Editing an antibody against a Bacillus DUF2187 domain-containing protein

The surface this antibody covers on its target, a DUF2187 domain-containing protein from Bacillus, is made of strands and the loops beside them, with hydrophobic side chains lying among charged ones. All structures and binding effects described here are inferred by computation, not observed in experiments.

Target: MPKYWSYDINDEVEVNSNAKYGMPSYVGLKGIIIDRINSWQYDYDVLHFTNGEVGRYKESELNLIHKASDTY

Starting design: VH: EVQLVESGGGLVQPGGSLRLSCATSGYTYSILTFHWVRQAPGKGLEWVASIVVVRGGTNYNQRFKGRFTISLDKSKRTAYLQMNSLRAEDTAVYYCASLGLGRRYYWGQGTLVTVSS VL: DIQMTQSPSSLSASVGDRVTITCRASQSILDDSHQSVHWYQQKPGKAPKVLISYTDELQSGVPSRFSGSGSGTDFTLTISSLQPEDFATYYCQHSYGGLRTFGQGTKVEIK

Heavy-chain residues carry the prefix H: and light-chain residues L:, while target residues have no prefix. Numbering runs sequentially along each chain rather than following an antibody scheme. At the start, the heavy chain lies over Ile34, Leu47 and Phe49, and the light chain follows the strand from Gly52 to Arg56. Each trial edits the best design so far and is compared with it.

Trial 1. The edits are H:leucine 32 to phenylalanine and L:serine 95 to glycine. The leucine packs against Ile34 and Leu47, and the serine hydrogen-bonds to Glu53. Which is predicted to bind more strongly, the variant or the starting design? Result: Neither; they look equivalent, so the starting design stays. H:Phe32 rests on Ile32 and Ile34, trading one hydrophobic neighbour for another. L:Gly95 only grazes Glu53, but L:Arg100 gains a salt bridge there, which may compensate.

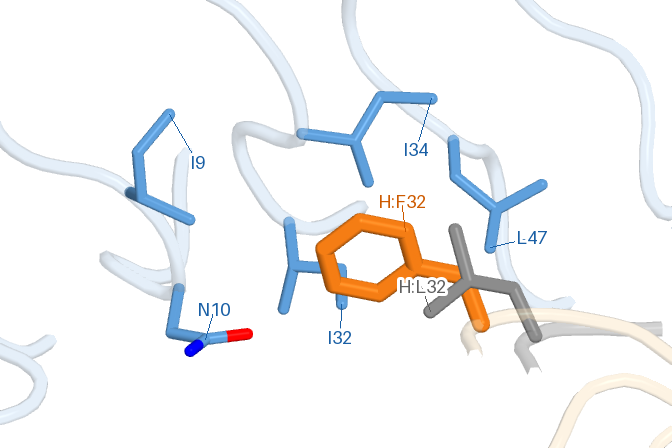
H:leucine 32 to phenylalanine near Ile32, Ile34 and Leu47, with the old side chain gray, the new one orange and target residues blue. The close-ups each come from a single predicted structure, whose polar contacts are dashed; some don't hold up in repeat predictions, and the text doesn't count them.

Trial 2. H:threonine 58 to isoleucine comes with L:arginine 100 to methionine. The threonine brushes Thr50, and the arginine hydrogen-bonds to the Gly52 backbone. What is the predicted impact on binding strength? Result: It is essentially unaffected. Neither new residue keeps a lasting contact, suggesting that the arginine's hydrogen bond is dispensable here.

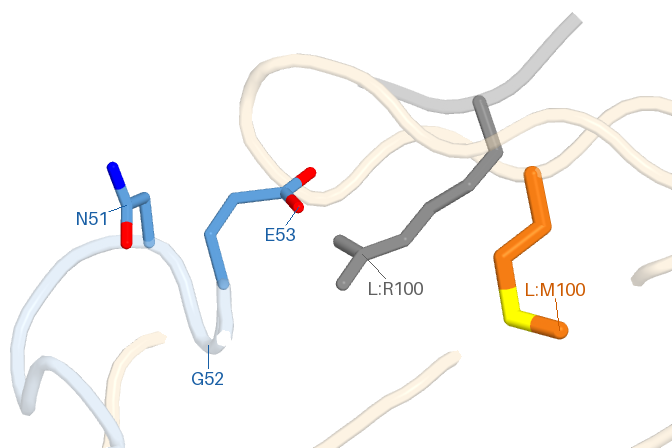
L:arginine 100 to methionine, with Asn51, Gly52 and Glu53.

Trial 3. The edits are L:aspartate 31 to asparagine, at a light contact with Gly22, and L:serine 95 to arginine, at the hydrogen bond to Glu53. Is it true that predicted binding stays about equal? Result: True. L:Asn31 packs against Gly22 and hydrogen-bonds to the Pro24 backbone. L:Arg95 only skims Gly52, Glu53 and Val54, so an opposite charge nearby does not guarantee a salt bridge.

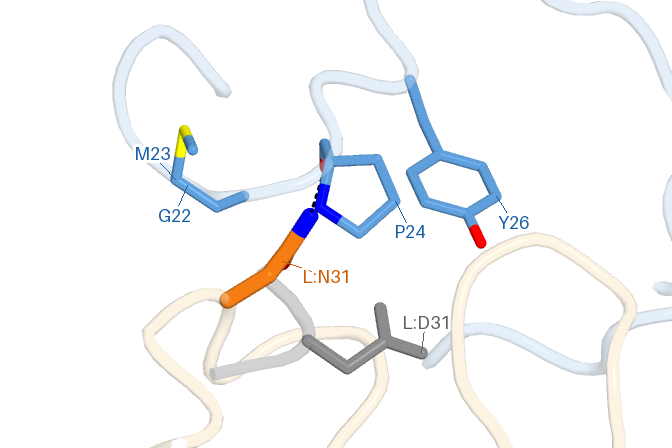
L:aspartate 31 to asparagine, with Gly22, Met23, Pro24 and Tyr26.

Trial 4. H:leucine 32 to tyrosine accompanies L:serine 95 to asparagine. The old residues contact Ile34 and Leu47, and Glu53, respectively. Is the variant expected to bind worse? Result: No, about equally. H:Tyr32 keeps the leucine's partners, adds Ile32 and hydrogen-bonds to Asn10, while L:Asn95 hardly reaches Glu53. This hydrophobic patch appears to accept an aromatic ring without clearly rewarding it.

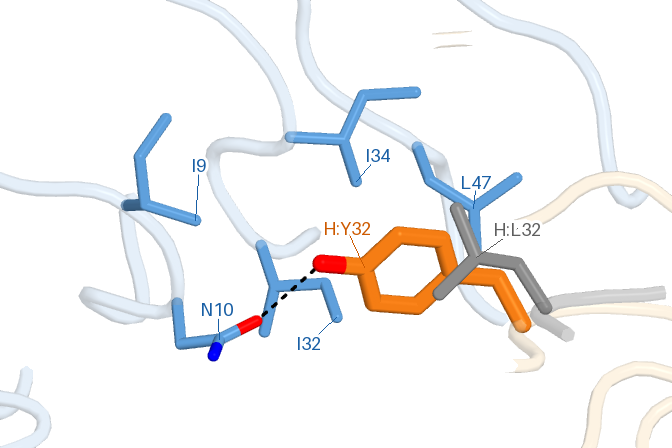
H:leucine 32 to tyrosine, with Asn10, Ile32, Ile34 and Leu47.

Trial 5. L:leucine 30 to tryptophan is paired with L:serine 95 to glycine. The leucine has no stable target contact, and the serine bonds to Glu53. Which design has the stronger predicted binding? Result: Neither. L:Trp30 finds no partner, and L:Gly95 gives up the hydrogen bond, although nearby residues gain contacts with Pro24, Arg56 and Tyr57. With glycine, arginine and asparagine all tolerated, the serine seems unnecessary.

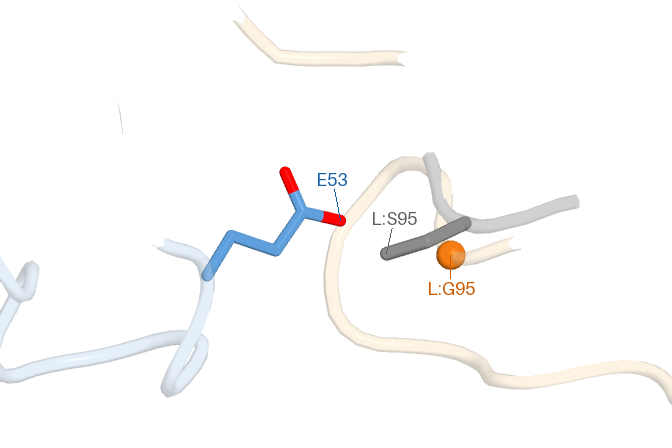
L:serine 95 to glycine, with Glu53.

Trial 6. The edits are H:threonine 33 to phenylalanine and L:glycine 98 to tyrosine. The threonine sits against Leu47, and the glycine's backbone hydrogen-bonds to Glu53. How does predicted binding strength respond? Result: It falls sharply, and the variant is dropped. The complex cannot be modelled with confidence, so there are no new contacts to read. Either large ring could crowd a place that a small residue fits.

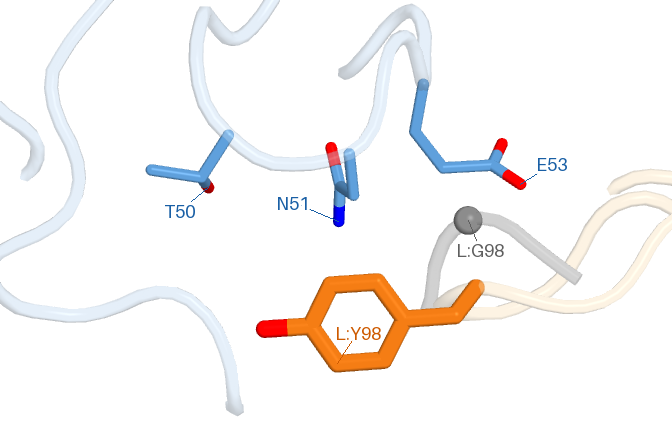
L:glycine 98 to tyrosine, with Thr50, Asn51 and Glu53.

Trial 7. L:glycine 98 to serine comes with L:leucine 99 to tyrosine. The glycine bonds to Glu53 through its backbone, and the leucine just reaches that residue. Is it true that the two designs are predicted to bind about equally? Result: False; the variant binds worse in the model. L:Ser98 merely brushes Asn51, L:Tyr99 makes no lasting contact, and both L:Ser98 and L:Ser95 lack hydrogen bonds to Glu53. Glycine may permit a loop shape that other residues disturb, though its edit is not isolated.

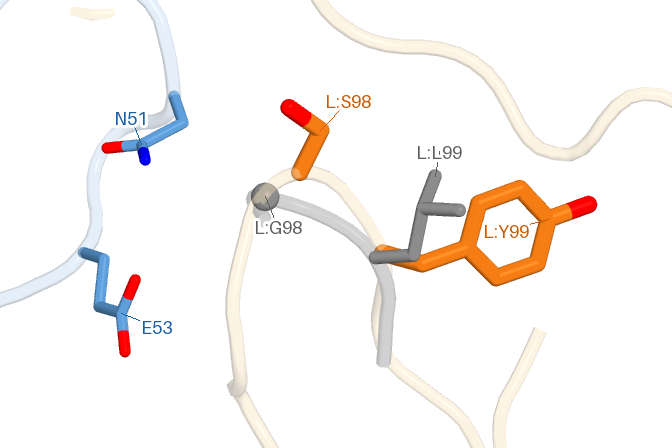
L:glycine 98 to serine and L:leucine 99 to tyrosine, with Asn51 and Glu53.

Trial 8. H:arginine 103 to leucine joins L:leucine 99 to aspartate. The arginine forms a salt bridge with Asp45 but lies near the like-charged Arg56, and the leucine grazes Glu53. Is the variant predicted to bind worse? Result: No, about equally. H:Leu103 packs against Val54, L:Asp99 has no stable partner, and L:Gly98 loses its bond to Glu53. New packing and relief from repulsion may offset these losses.

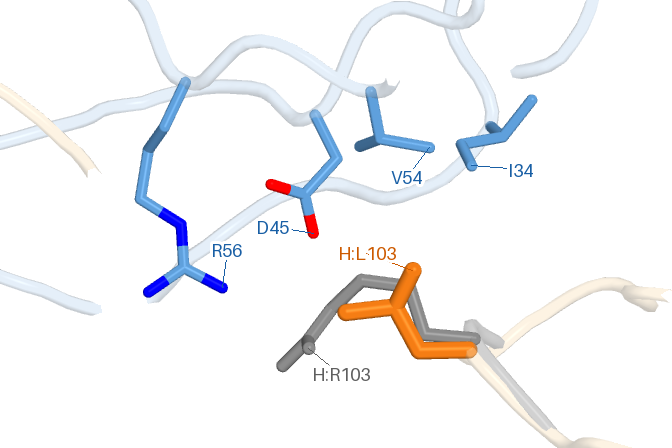
H:arginine 103 to leucine, with Ile34, Asp45, Val54 and Arg56.

Trial 9. The edits are L:aspartate 32 to alanine and L:histidine 34 to methionine. The aspartate lightly touches Gly22, and the histidine rests on Gly55. Which design is predicted to bind more strongly? Result: The variant appears stronger and becomes the best design so far, carrying both edits forward. L:Ala32 makes a backbone-to-backbone hydrogen bond with Gly22, L:Met34 packs against Val54 and Arg56, and L:Ser33 settles against Tyr42. Flexible, nonpolar methionine plausibly suits the valine and the arginine's hydrocarbon stem, but the edits share the credit.

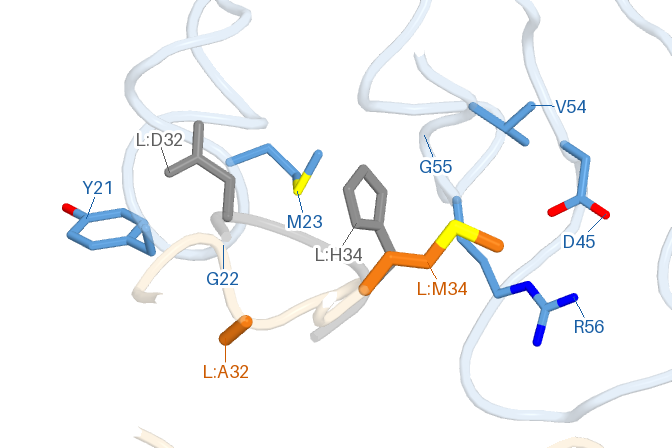
L:histidine 34 to methionine and L:aspartate 32 to alanine, with Gly22, Val54, Gly55 and Arg56.

Trial 10. H:asparagine 59 to histidine accompanies L:tyrosine 96 to glutamate. The asparagine now skims Thr50, Asn51 and Gly52, while the tyrosine hydrogen-bonds to Ser25 and, through its backbone, to Glu53. What happens to predicted binding strength? Result: It decreases, and both edits are discarded. H:His59 packs against Asn51, and L:Glu96 keeps the backbone bond but loses Ser25. A negative charge near Glu53, or a ring against Asn51, may outweigh new heavy-chain contacts with Asn10 and Ile34.

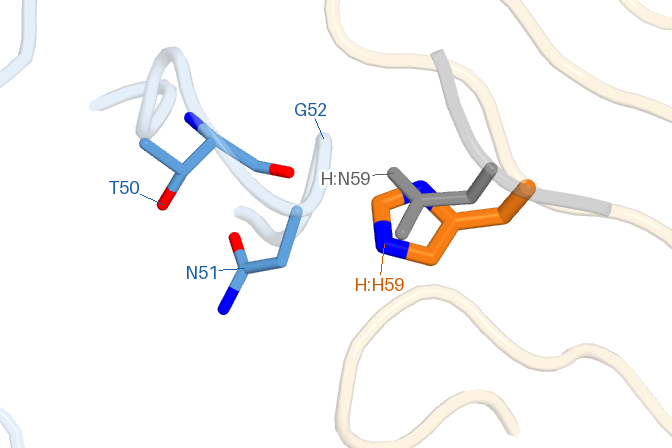
H:asparagine 59 to histidine, with Thr50, Asn51 and Gly52.

Trial 11. The edits are H:valine 52 to aspartate and H:glycine 102 to threonine. The valine packs against Phe49, and the glycine brushes Ile34. Is it true that predicted binding stays about equal? Result: False; it is far weaker, and no reliable bound structure emerges. Burying a charge against an aromatic ring is a plausible cause, although threonine could also distort the loop beside Ile34.

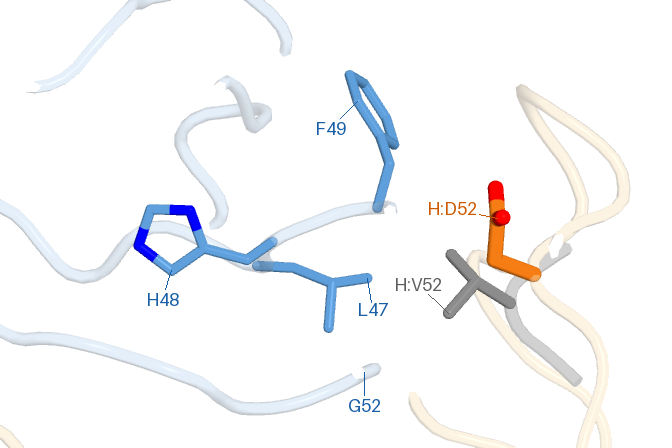
H:valine 52 to aspartate, with Leu47, His48, Phe49 and Gly52.

Trial 12. H:asparagine 59 to tyrosine comes with L:alanine 32 to phenylalanine. The asparagine grazes Thr50 through Gly52, and the alanine's backbone bonds to Gly22. Is the variant expected to bind worse? Result: Yes, much worse. H:Tyr59 hydrogen-bonds to the backbones of Thr50 and Asn51, and L:Phe32 packs against Ser25. However, H:Val52 leaves Phe49, and L:Ser33 loses its packing on Tyr42 and its bond to Arg56. The rings may win local contacts by displacing their neighbours.

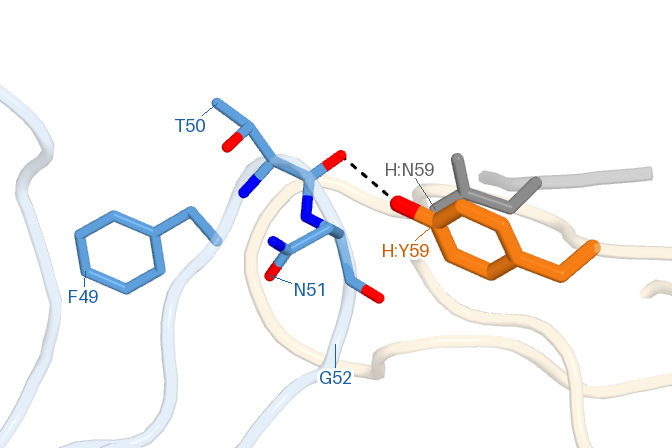
H:asparagine 59 to tyrosine, with Phe49, Thr50, Asn51 and Gly52.

Trial 13. L:serine 33 to aspartate is paired with L:arginine 100 to glycine. The serine packs against Tyr42 and Arg56 and hydrogen-bonds to the Arg56 backbone, while the arginine bonds to the Gly52 backbone. Which design has the stronger predicted binding? Result: The best design so far, by a wide margin. L:Asp33 only grazes Gln41 and Tyr42, and L:Gly100 loses contact. Since methionine gave up the same bond harmlessly, the likelier causes are aspartate's unpaired charge or glycine loosening its loop.

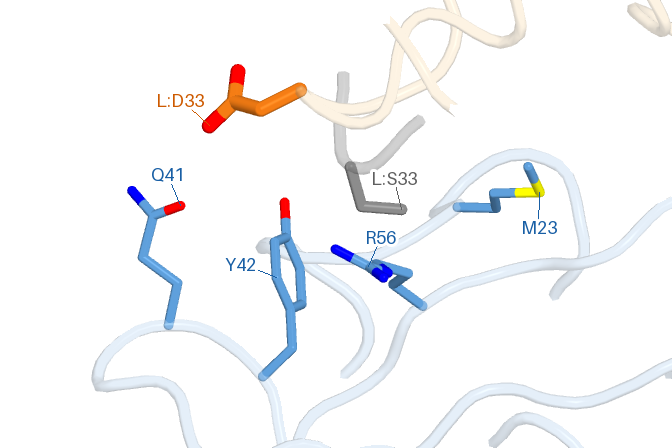
L:serine 33 to aspartate, with Gln41, Tyr42 and Arg56.

Trial 14. The edits are H:valine 54 to tyrosine and L:aspartate 31 to threonine. The valine rests on Phe49, while the aspartate now packs against Met23 and Tyr26 and hydrogen-bonds to Ser25. What is the impact on predicted binding strength? Result: It is about unchanged, and neither edit is kept. H:Tyr54 retains Phe49 and adds Ile32, L:Thr31 retains only Tyr26, and L:Tyr96 gains a bond to the Met23 backbone. Gains and losses may roughly cancel.

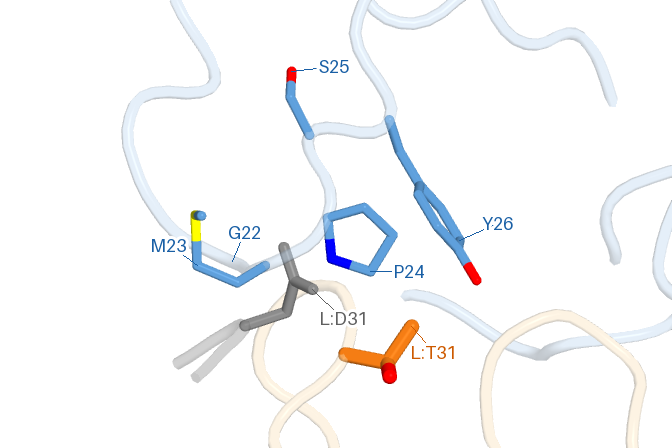
L:aspartate 31 to threonine, with Met23, Ser25 and Tyr26.

Trial 15. H:leucine 99 to phenylalanine joins L:serine 33 to glycine. The leucine now only brushes Val54, and the serine contacts Tyr42 and Arg56. Is it true that the two designs are predicted to bind about equally? Result: False; the variant binds better in the model and becomes the best design so far, with both edits. H:Phe99 spans Ile34, Leu47 and Val54, plausibly filling hydrophobic space that leucine leaves open. L:Gly33 only grazes Arg56 but may let its loop resettle. H:Arg103 gains a salt bridge with Asp35, and L:Asp31 hydrogen-bonds to Tyr26 while nearing the like-charged Glu53. Neither edit's contribution is isolated.

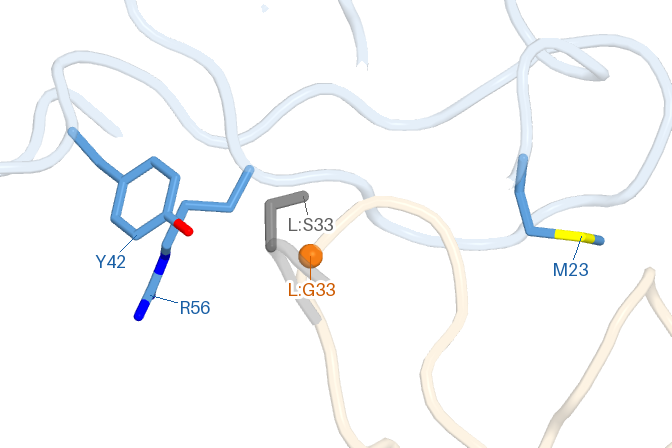
L:serine 33 to glycine, with Met23, Tyr42 and Arg56.

Trial 16. H:threonine 33 to valine comes with H:arginine 103 to lysine. The threonine packs against Leu47, and the arginine pairs with Asp35 and Asp45 near Arg56. Is the variant predicted to bind worse? Result: No, about equally, so the best design so far stands. H:Val33 keeps Leu47, and H:Lys103 keeps the salt bridges while touching Ile34, which H:Leu32 and H:Leu101 leave. Preserving shape in one edit and charge in the other probably explains the tie.

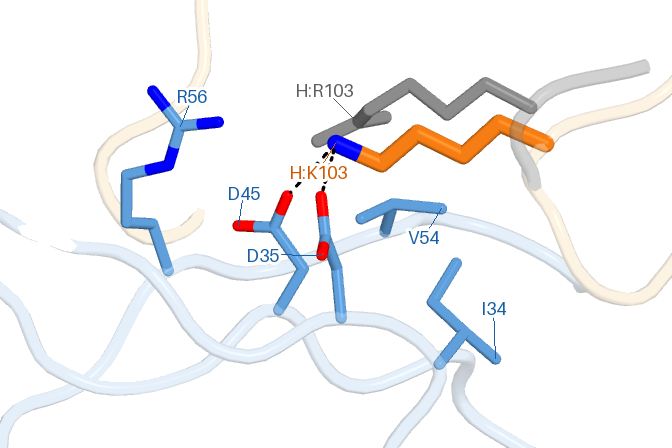
H:arginine 103 to lysine, with Ile34, Asp35, Asp45 and Arg56.

Trial 17. The edits are H:glycine 57 to threonine and L:serine 36 to tyrosine. The glycine skims Phe49 and Thr50, and the serine just reaches Glu53. Which design is predicted to bind more strongly? Result: The best design so far. H:Thr57 packs against Thr50 and hydrogen-bonds to the Phe49 backbone, while L:Tyr36 packs against Glu53 and bonds to the Val54 backbone. Yet H:Arg103 loses its bridge to Asp35, and L:Asp31 its bond to Tyr26, suggesting that the added bulk shifts the fit.

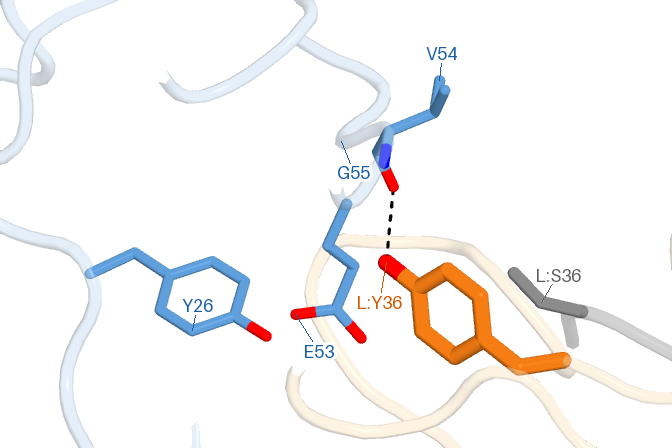
L:serine 36 to tyrosine, with Tyr26, Glu53, Val54 and Gly55.

The overall best design comes from trial 15 and carries L:Ala32, L:Gly33, L:Met34 and H:Phe99. Its interface is modelled with confidence, and it is predicted to bind far more strongly than the starting design.

Final design: VH: EVQLVESGGGLVQPGGSLRLSCATSGYTYSILTFHWVRQAPGKGLEWVASIVVVRGGTNYNQRFKGRFTISLDKSKRTAYLQMNSLRAEDTAVYYCASFGLGRRYYWGQGTLVTVSS VL: DIQMTQSPSSLSASVGDRVTITCRASQSILDAGMQSVHWYQQKPGKAPKVLISYTDELQSGVPSRFSGSGSGTDFTLTISSLQPEDFATYYCQHSYGGLRTFGQGTKVEIK

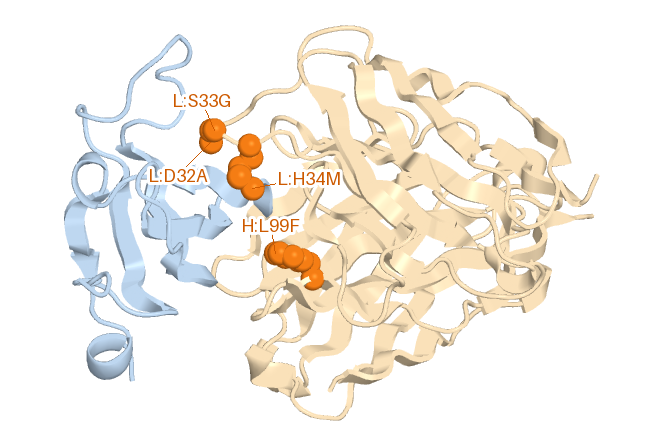
The whole final complex, with the target pale blue, the binder pale orange and side chains that differ from the start as orange spheres.

What does this target want from a binder? The predictions favor hydrophobic cover for Ile34, Leu47 and Val54, supplied by H:Phe99 with H:Leu32, H:Leu101 and a compact threonine or valine at H:33. Phe49 takes nonpolar packing from H:Val52 and H:Val54, with tyrosine also tolerated at H:54. Along Val54 to Arg56, the favored arrangement is flexible L:Met34 preceded by small, uncharged residues at L:32 and L:33. Glu53 is held largely by the backbone of L:Tyr96, L:Gly97 and L:Gly98, and the predictions favor keeping glycine at L:98.

Complementary charges complete the modelled interface: H:Arg55 meets Glu12, L:Glu57 meets Arg56, and H:Arg103 meets Asp35 and Asp45, although lysine and, in an earlier design, leucine are tolerated at H:103.

The predictions disfavor variants with new acidic residues at H:52, L:33 or L:96, rings at H:33, H:59, L:32, L:36 or L:98, or glycine at L:100. Because every edit comes paired with another, these warnings apply most firmly to the combinations tried. Extra contacts are worth seeking where they leave the surrounding fit intact.